# Mutating a nanobody against a Novosphingobium CHAP domain-containing protein

Target sequence: MKFVPALALAAVALFTQPAMARPLQCAPYAREHSAIDLHGNAATWWGQAEGTYARGKTPMTGSVLVFKATGAMPVGHVAVVSKIVDERHVVLNHANWSRPGMIEKSAMAEDVSANGDWSSVRVWYAPTQSLGLRTSPTFGFIYAPGAAAADQKPGLPSDTFQAAFAQLPSQG

Starting nanobody, numbered sequentially like the target: EVQLVESGGGLVQAGGSLRLSCAASGSISSFYAMGWYRQAPGKQRVVVASISSGGSTEYSNSVKGRFTISRDNAKNTVYLQMNSLKPEDTAVYYCWLSLTAILAYWGQGTQVTVSS

A model of the two together, with the target as the first chain:
């Protein structure tokens, strides 16, 4: 008489709990959704990229925008640029901004820096369904290997700008 | 609301050790990361160490190999084991907890003083 492996099934169930209890974090999400393979706290990505990835102050599709660590943002943040709308607007694909673990595949970001260099931005905030009032400092963009050869500089027509606004997400 | 309570600071001779604790309480179902900043007299607050909810750790270069951050998830508590302490480590040490990129909480700080 052989025992049914009910104990083994219960053990497997315990091992599969609670993979979804932790919020999805910005850095693993950005790594999975870009060609930039960096690890650790988001703000450290900027320094890690030196010598490995090109960095700059101009957005490119597939690049990673890196936010500085601040009192409100102790580890910084990273977000993938999914679309260039115009000289002051991009669409971000990122996680863990508006709510713990929330994925926002189409979050608008606005460059509010004096020099147009993306050093200070506002980002879509889902609870208010608008660009957030808080400005956030950034280091700039980390570029994927070969992305500069495949991508073109921003200079999008105005109808592309209007289309991006019309598709602004109400949920992430 | 989240509240953070630091403990374990004090006066220690150079070369000695201290263990800081930071207990988080309140409405915490999950968190992004916890960690420590420090502020030396007349200086800006700077990063020391952090640990993500998944267990990944980061250290500033000035403390690597001497300090170890760890956590007890059941108690929402992080620890900072500080070994081989130097006078340069003298600071107020602040615990923090982040829920999202834009939502973080801070403790009141605990003084660490390393005498030569």
């Amino acid at each position: 008489m052989k025992f049914v492996p009910a104990l083994a099934l219960a053990a497997v169930a315990l091992f599969t709990q609670p993979a979804m209890a932790r919020p999805l974090q910005c850095a693993p999400y950005a790594r999975e959704h870009s060609a930039i393979d960096l690890h650790g706290n988001a703000a450290t990505w900027w320094g890690q990229a030196e010598g490995t990835y090109a960095r700059g102050k101009t957005p490119m599709t597939g690049s990673v925008l890196v936010f500085k660590a601040t009192g409100a943002m102790p580890v910084g943040h990273v977000a993938v640029v999914s679309k260039i709308v115009d000289e002051r607007h991009v669409v971000l694909n990122h996680a863990n901004w508006s709510r713990p673990g929330m994925i926002e595949k189409s979050a608008m970001a606005e460059d509010v820096s004096a020099n147009g260099d993306w050093s200070s931005v506002r980002v879509w905030y889902a609870p208010t369904q608008s660009l957030g009032l808080r400005t956030s400092p950034t280091f700039g963009f980390i570029y994927a290997p070969g992305a500069a050869a495949a991508d073109q500089k921003p200079g999008l027509p105005s109808d592309t700008f209007q289309a991006a606004f019309a598709q602004l997400p109400s949920q992430g | 609301e989240v509240q953070l309570v630091e403990s374990g600071g004090g006066l220690v001779q150079a070369g000695g050790s201290l263990r800081l604790s930071c207990a988080a309480s309140g409405s915490i179902s999950s968190f992004y990361a916890m960690g420590w900043y420090r502020q030396a007299p007349g200086k800006q607050r700077v990063v020391v160490a952090s640990i993500s909810s998944g267990g990944s750790t980061e250290y500033s270069n000035s403390v690597k190999g001497r300090f170890t951050i760890s956590r007890d998830n059941a108690k929402n508590t992080v620890y900072l084991q500080m070994n081989s302490l130097k006078p340069e480590d003298t600071a107020v040490y602040y615990c923090w907890l982040s829920l999202t990129a834009i939502l973080a909480y801070w403790g009141q700080g605990t003084q660490v003083t390393v005498s030569s």

All structures here are computed, and every verdict on binding comes from calculation rather than experiment.

## Trial 1: Y32W

Y32, in the binder's CDR1, rests against the target's Q25, C26 and V75. What happens if it becomes the larger tryptophan?

The mutation is predicted to be harmless but no help, so the starting design remains the baseline. W32 touches the same residues, and its backbone hydrogen-bonds to Q25. In this pose, either aromatic ring seems to serve.

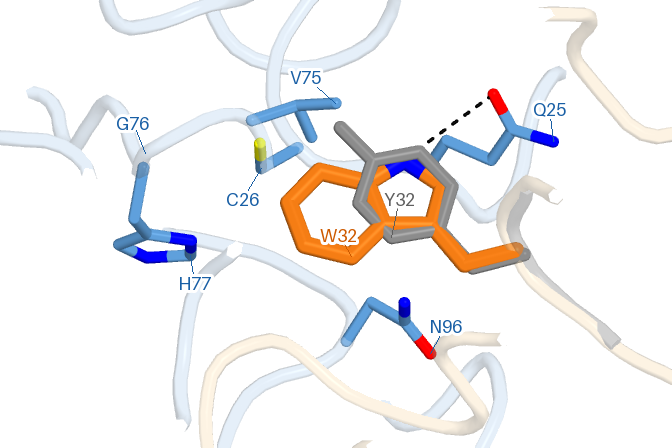
Y32W near target Q25, C26 and V75, with the old side chain gray, the new one orange and target residues blue. The close-ups each come from a single predicted structure, whose polar contacts are dashed; a bond that most other predictions lack is treated as absent in the text.

## Trial 2: E58D/A101P

In CDR2, E58 lies against target G40 and N41, hydrogen-bonding to the N41 backbone. In CDR3, A101 touches target H77 and W97 and forms a backbone-to-backbone hydrogen bond with N96. How do a shorter acid and a proline fare?

The pair ranks far lower and is dropped. No reliable pose emerges. Proline lacks the backbone NH that could bond to N96, and aspartate may not reach N41, but the effects cannot be separated.

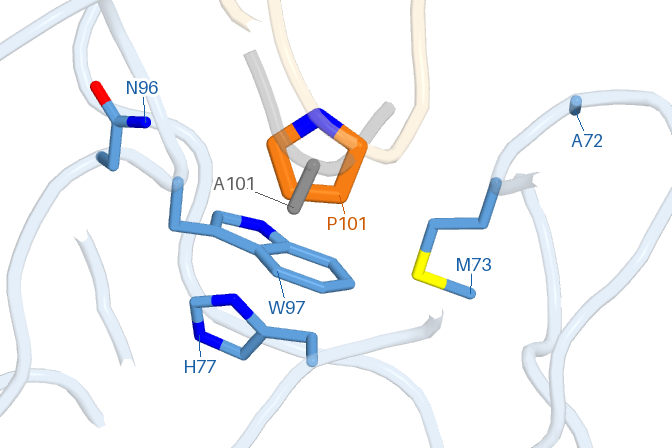
A101P beside target H77, N96 and W97.

## Trial 3: A33Y

The binder's A33, in CDR1, only grazes target V75. What does a tyrosine do here?

The modelled interface improves, and A33Y joins the baseline. Y33 settles against target Q25, while its neighbor Y32 gives up contact with C26 and V75. The ring probably fills space that alanine's methyl group leaves empty.

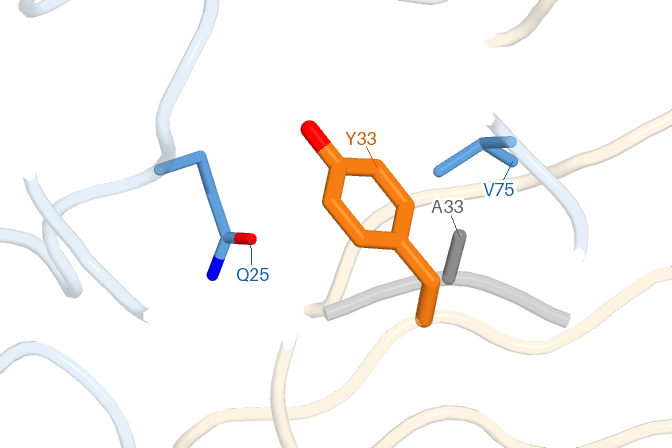
A33Y with target Q25 and V75.

## Trial 4: F31I

F31 in CDR1 leans on target P100. What follows when its ring gives way to isoleucine?

Predicted affinity is higher, and F31I is carried forward. I31 has no consistent contact with the target, but the pose shifts. Binder Y32 now hydrogen-bonds to the target's C26 backbone, S52 hydrogen-bonds to Q25, and I102 meets M73. The benefit appears indirect: removing the ring may let the nanobody seat itself better.

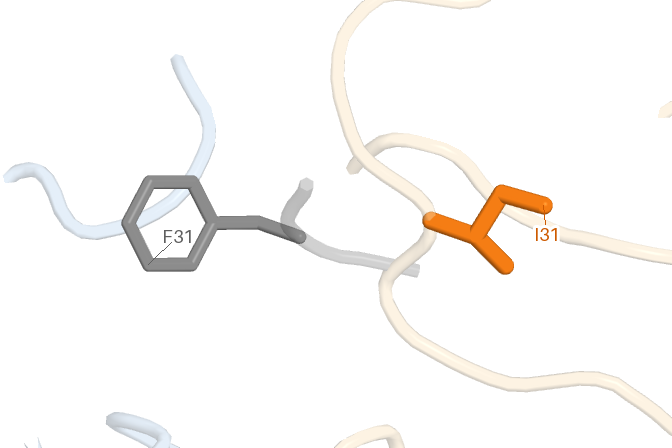
F31I, with the old binder laid onto the new pose and no target residue close enough to draw.

## Trial 5: S53T/L99I

S53 in CDR2 brushes target P23, and L99 in CDR3 brushes target P100. How does the calculation treat beta-branched residues at both sites?

It favors the pair, and both enter the baseline. T53 packs against P23, I99 stays marginal to P100, and binder A104 loses contact with target A72. Threonine's extra methyl plausibly suits the proline ring, though neither mutation can be credited alone.

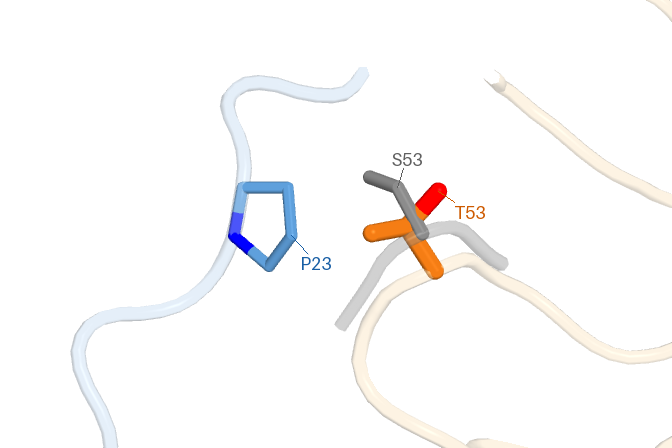
S53T next to target P23.

## Trial 6: A104S

A104 in CDR3 sits against target P74. What is the effect of adding a hydroxyl?

It is predicted to be very harmful, and alanine stays. S104 still touches P74 and hydrogen-bonds to the target's A72 backbone, while binder E58 gains a bond to the N41 backbone. However, binder L103 loses its backbone bond to A72, and I102 parts from M73. The hydroxyl may compete for A72 and unsettle the loop.

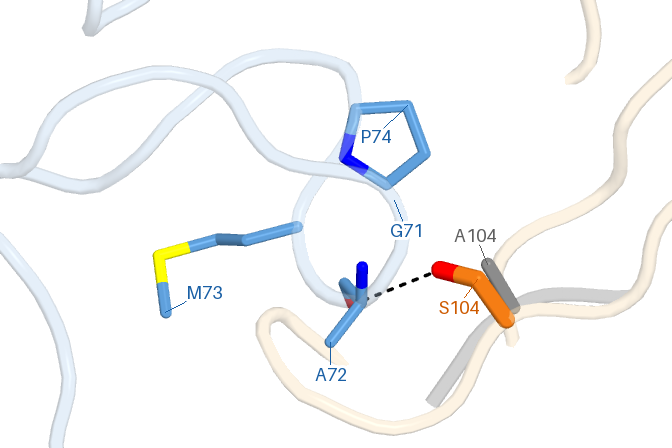
A104S alongside target G71, A72, M73 and P74.

## Trial 7: Y33L

In the current baseline, binder Y33 hydrogen-bonds to target Q25 and packs against V75. How does nonpolar leucine compare?

It ranks lower and is not kept. L33 retains V75 but cannot hydrogen-bond through its side chain. The pose moves, breaking the binder's links from Y32 to C26, S52 to Q25 and I102 to M73. Packing alone seems insufficient here.

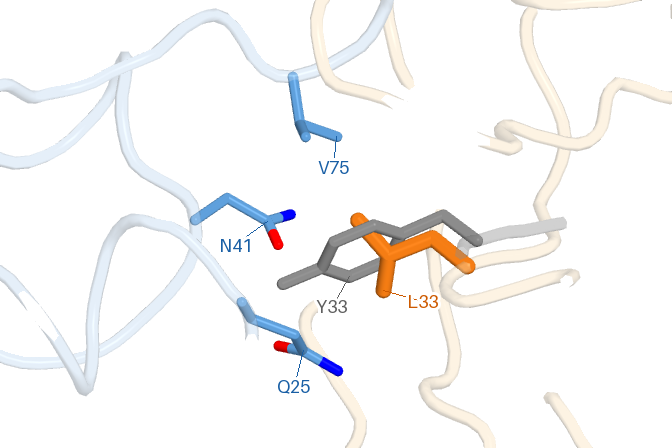
Y33L among target Q25, N41 and V75.

## Trial 8: S52E/L103S

S52 in CDR2 hydrogen-bonds to target Q25, and L103 in CDR3 bonds backbone to backbone with target A72. What comes of an acid at the first site and a serine at the second?

The modelled interface deteriorates sharply, so both are discarded. E52 keeps a bond to Q25 and forms a salt bridge with target R22, and CDR3 picks up some packing. Yet S103 hardly reaches A72, and binder Y32 loses its bond to C26. The lost bonds to the target backbone may outweigh the new charge pair, but either mutation could be responsible.

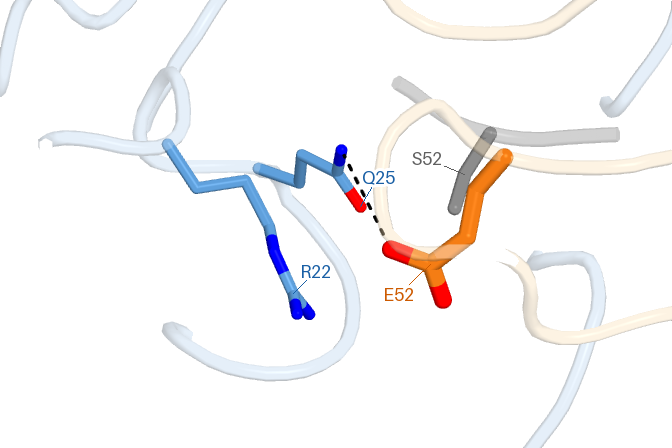
S52E with target R22 and Q25.

## Trial 9: E58L/T100Y

Binder E58 contacts target G40 and N41, while T100 in CDR3 lies against target R99 and P100. How do leucine and tyrosine perform in their places?

The calculation strongly disfavors them, and the baseline stands. No dependable pose is found. Leucine removes a polar partner for N41, and tyrosine may be too bulky at position 100, though both explanations are conjecture.

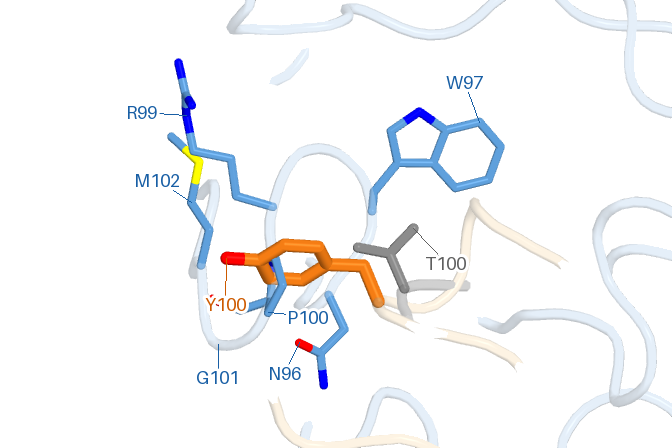
T100Y laid onto the earlier design's pose, near target W97, R99 and P100.

## Trial 10: W96Q

W96, at the base of CDR3, covers target P74 and V75. What happens with glutamine instead?

Predicted affinity is much lower, and tryptophan is retained. Q96 touches P74 but not V75, and the pose shifts. Binder Y32 and Y33 lose their hydrogen bonds to C26 and Q25, and Y37 stops packing on P74. New contacts, including binder Y32 with V75, do not compensate. This nonpolar patch probably needs the broad indole ring.

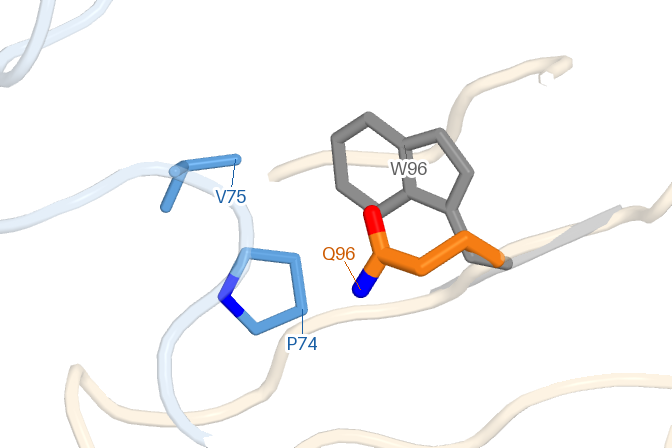
W96Q at target P74 and V75, with the old binder laid onto the new pose.

## Trial 11: I99V

Binder I99 has only a glancing contact with target P100. Does trimming it to valine matter?

The design ranks about the same, so I99 stays. The pose shifts, but V99 is equally peripheral to P100. The missing carbon apparently contributes little.

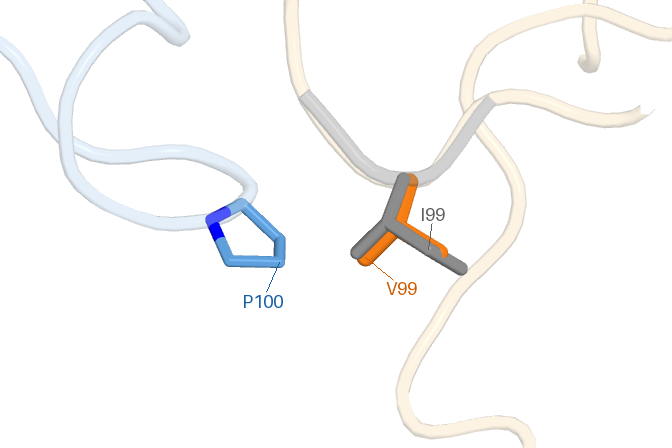
I99V near target P100, with the old binder laid onto the new pose.

## Trial 12: T100N/I102P

Binder T100 rests on target R99 and P100. Binder I102 nestles against target M73, W97 and Y125, and its backbone hydrogen-bonds to R134. What do asparagine and proline do to this stretch of CDR3?

Together they are predicted to be very harmful and are set aside. The model gives no trustworthy pose. Proline could distort the loop and remove hydrophobic packing, but a contribution from T100N cannot be excluded.

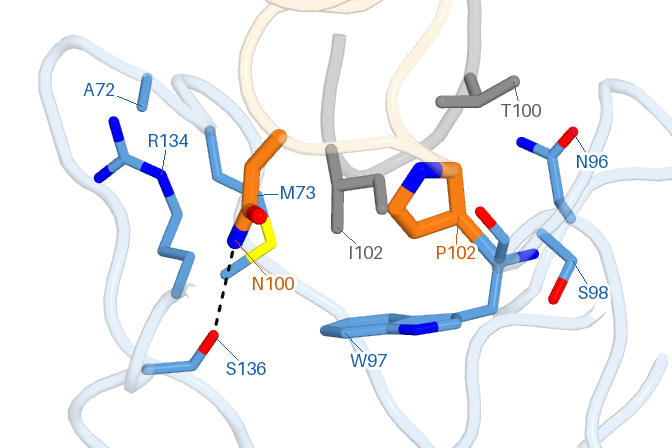
T100N/I102P near target M73, N96, W97 and R134.

## Trial 13: Y33A

Binder Y33 links target Q25 and V75. What if it returns to the original alanine, with the other adopted mutations in place?

The reversion ranks far lower, leaving the baseline unchanged. A33 scarcely reaches V75, and binder S52 also loses its bond to Q25. Tyrosine may therefore support a neighboring contact as well as making its own.

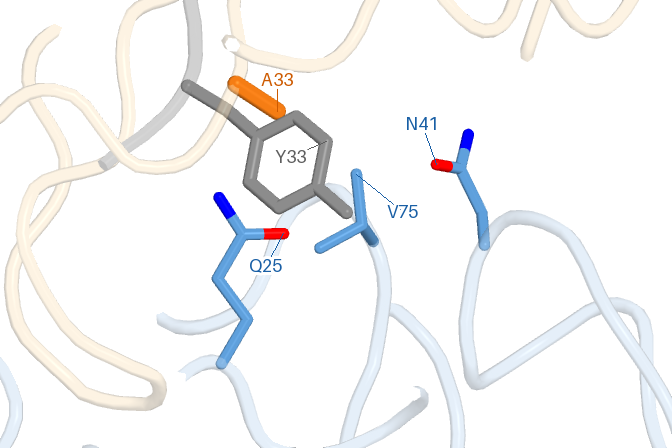
Y33A with target Q25, N41 and V75.

## Trial 14: Y33R

Arginine is long and can donate hydrogen bonds. How does it behave in place of binder Y33, which bonds to target Q25 and packs against V75?

It is disfavored by the calculation and not adopted. R33 touches V75 but makes no bond to Q25. The pose shifts, and binder Y32 and S52 lose their bonds to C26 and Q25. As with leucine, packing survives while the polar network fails, suggesting that a donor must also be well positioned.

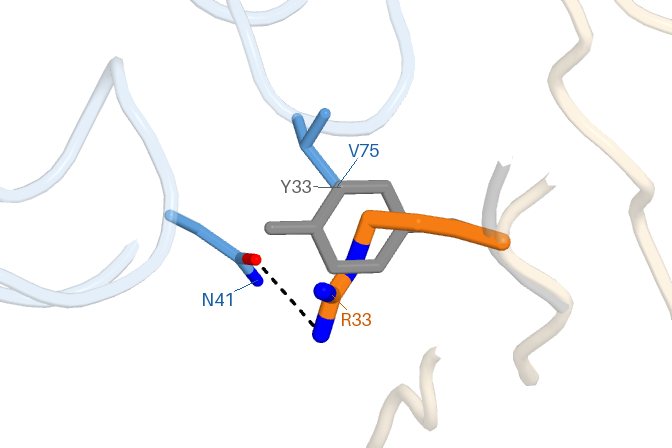
Y33R near target N41 and V75, with the old binder laid onto the new pose.

## Trial 15: Y32W

Binder Y32 now contacts target Q25 and N96 and hydrogen-bonds to the C26 backbone. How does the mutation from trial 1 fare in this setting?

This time the modelled interface deteriorates greatly, and Y32 stays. W32 packs against and bonds to Q25, but the C26 bond is gone. The pose shifts, and binder Y33 and S52 both release Q25, despite new bonds from E58 to N41 and I99 to N96. The earlier tolerance may reflect that tyrosine then had no C26 bond to lose.

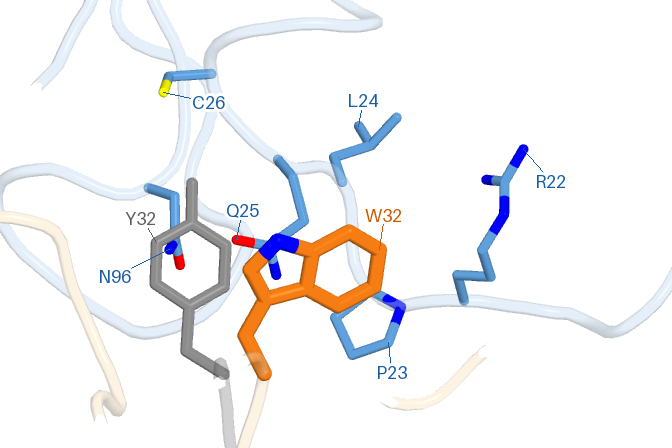
Y32W beside target Q25, C26 and N96.

## Trial 16: Y32R

What does flexible, charged arginine do in place of binder Y32, with its packing on target Q25 and N96 and its bond to C26?

Predicted affinity falls steeply, and the mutation is rejected. R32 lies against P23 and Q25 without bonding to C26. Binder I99 gains contacts with N96 and P100, but the links from S52 to Q25, I102 to M73 and L103 to A72 disappear. Tyrosine's fit seems to help position the other loops.

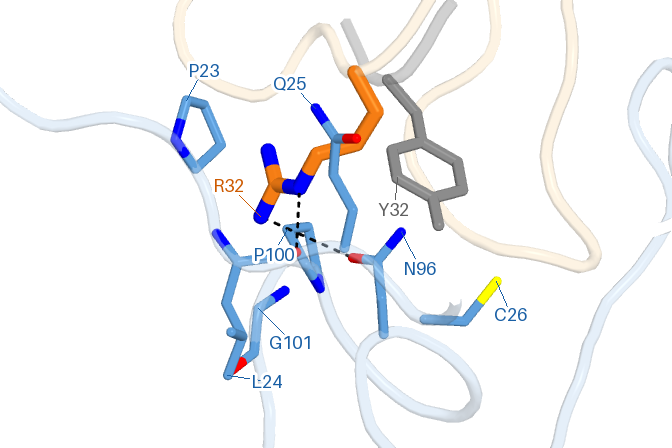
Y32R among target P23, Q25, C26 and N96.

## Trial 17: G54E/I102F

G54 in CDR2 has no regular target contact, whereas binder I102 fits against target M73, W97 and Y125 and bonds through its backbone to R134. What results from glutamate and phenylalanine here?

The pair is strongly disfavored, and neither is kept. No convincing pose is obtained. Phenylalanine may overfill the space around I102, or CDR2 may need glycine's flexibility; this trial cannot tell which.

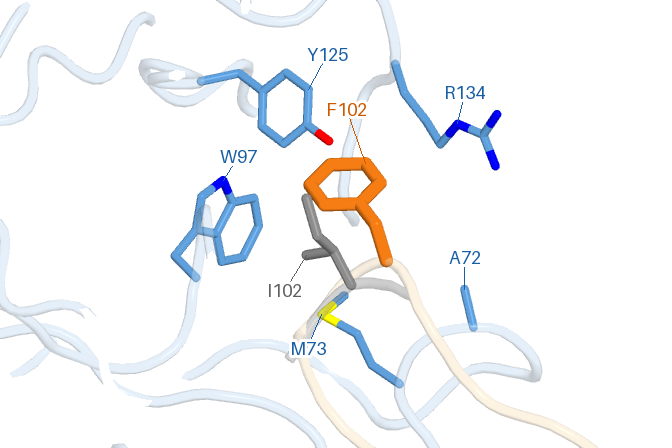
I102F near target M73, W97, Y125 and R134.

## Trial 18: Y33T

Threonine offers a hydroxyl on a much shorter side chain. How does it compare with binder Y33 at target Q25 and V75?

It ranks far lower, and tyrosine remains. T33 hydrogen-bonds to Q25 but does not pack against V75. Binder Y32 loses its contacts with Q25, C26 and N96, which new packing by S29 and I31 does not offset. Position 33 seems to need both bulk and a well-placed polar group.

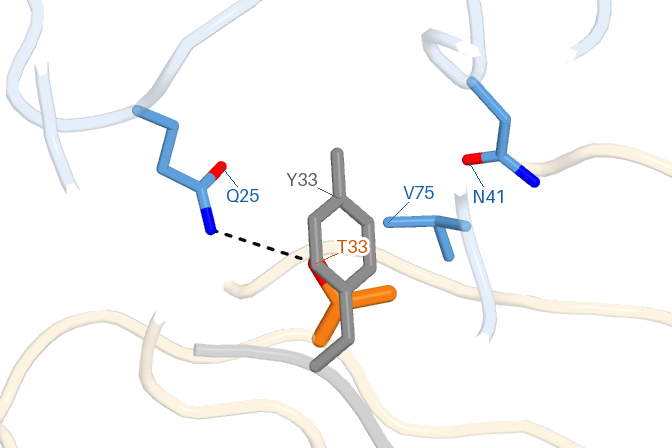
Y33T with target Q25, N41 and V75.

## The resulting design

The best design overall is the baseline from trial 5, carrying F31I/A33Y/S53T/L99I. It ranks far higher than the start, and its interface is predicted with confidence.

Final sequence: EVQLVESGGGLVQAGGSLRLSCAASGSISSIYYMGWYRQAPGKQRVVVASISTGGSTEYSNSVKGRFTISRDNAKNTVYLQMNSLKPEDTAVYYCWLSITAILAYWGQGTQVTVSS

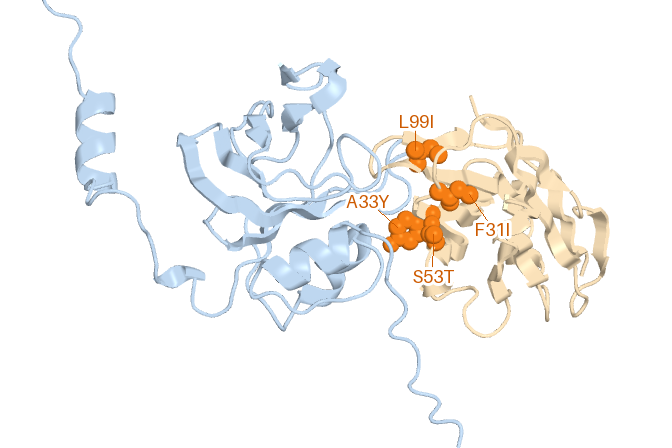
The whole final complex, with the target pale blue, the binder pale orange and side chains that differ from the start as orange spheres.

## What this target wants from a binder

Around target Q25 and C26, the predictions favor tyrosines at binder positions 32 and 33, each combining packing with a hydrogen bond. S52 also bonds to Q25, and T53 covers P23. At position 31, isoleucine is preferred to phenylalanine, apparently through its effect on the pose.

At target P74 and V75, the predictions favor nonpolar partners: large W96 and small A104. Framework Y37 and W106 also pack on P74 and bond to the target backbone, while S50 and E58 meet N41, though none of these was mutated alone.

In modelled CDR3, T100 rests on target R99 and P100, A101 touches H77 and W97, and hydrophobic I102 fits against M73, W97 and Y125. The backbones of A101, I102 and L103 bond to target N96, R134 and A72. Position 99 accepts isoleucine or valine about equally.

The predictions argue against replacing either CDR1 tyrosine in the final pose, or placing polar residues at 96 or 104. Prolines and larger rings within positions 100 to 102 merit caution, although they appear only in paired mutations. A new hydrogen bond or salt bridge is not expected to help when it comes at the cost of the existing network.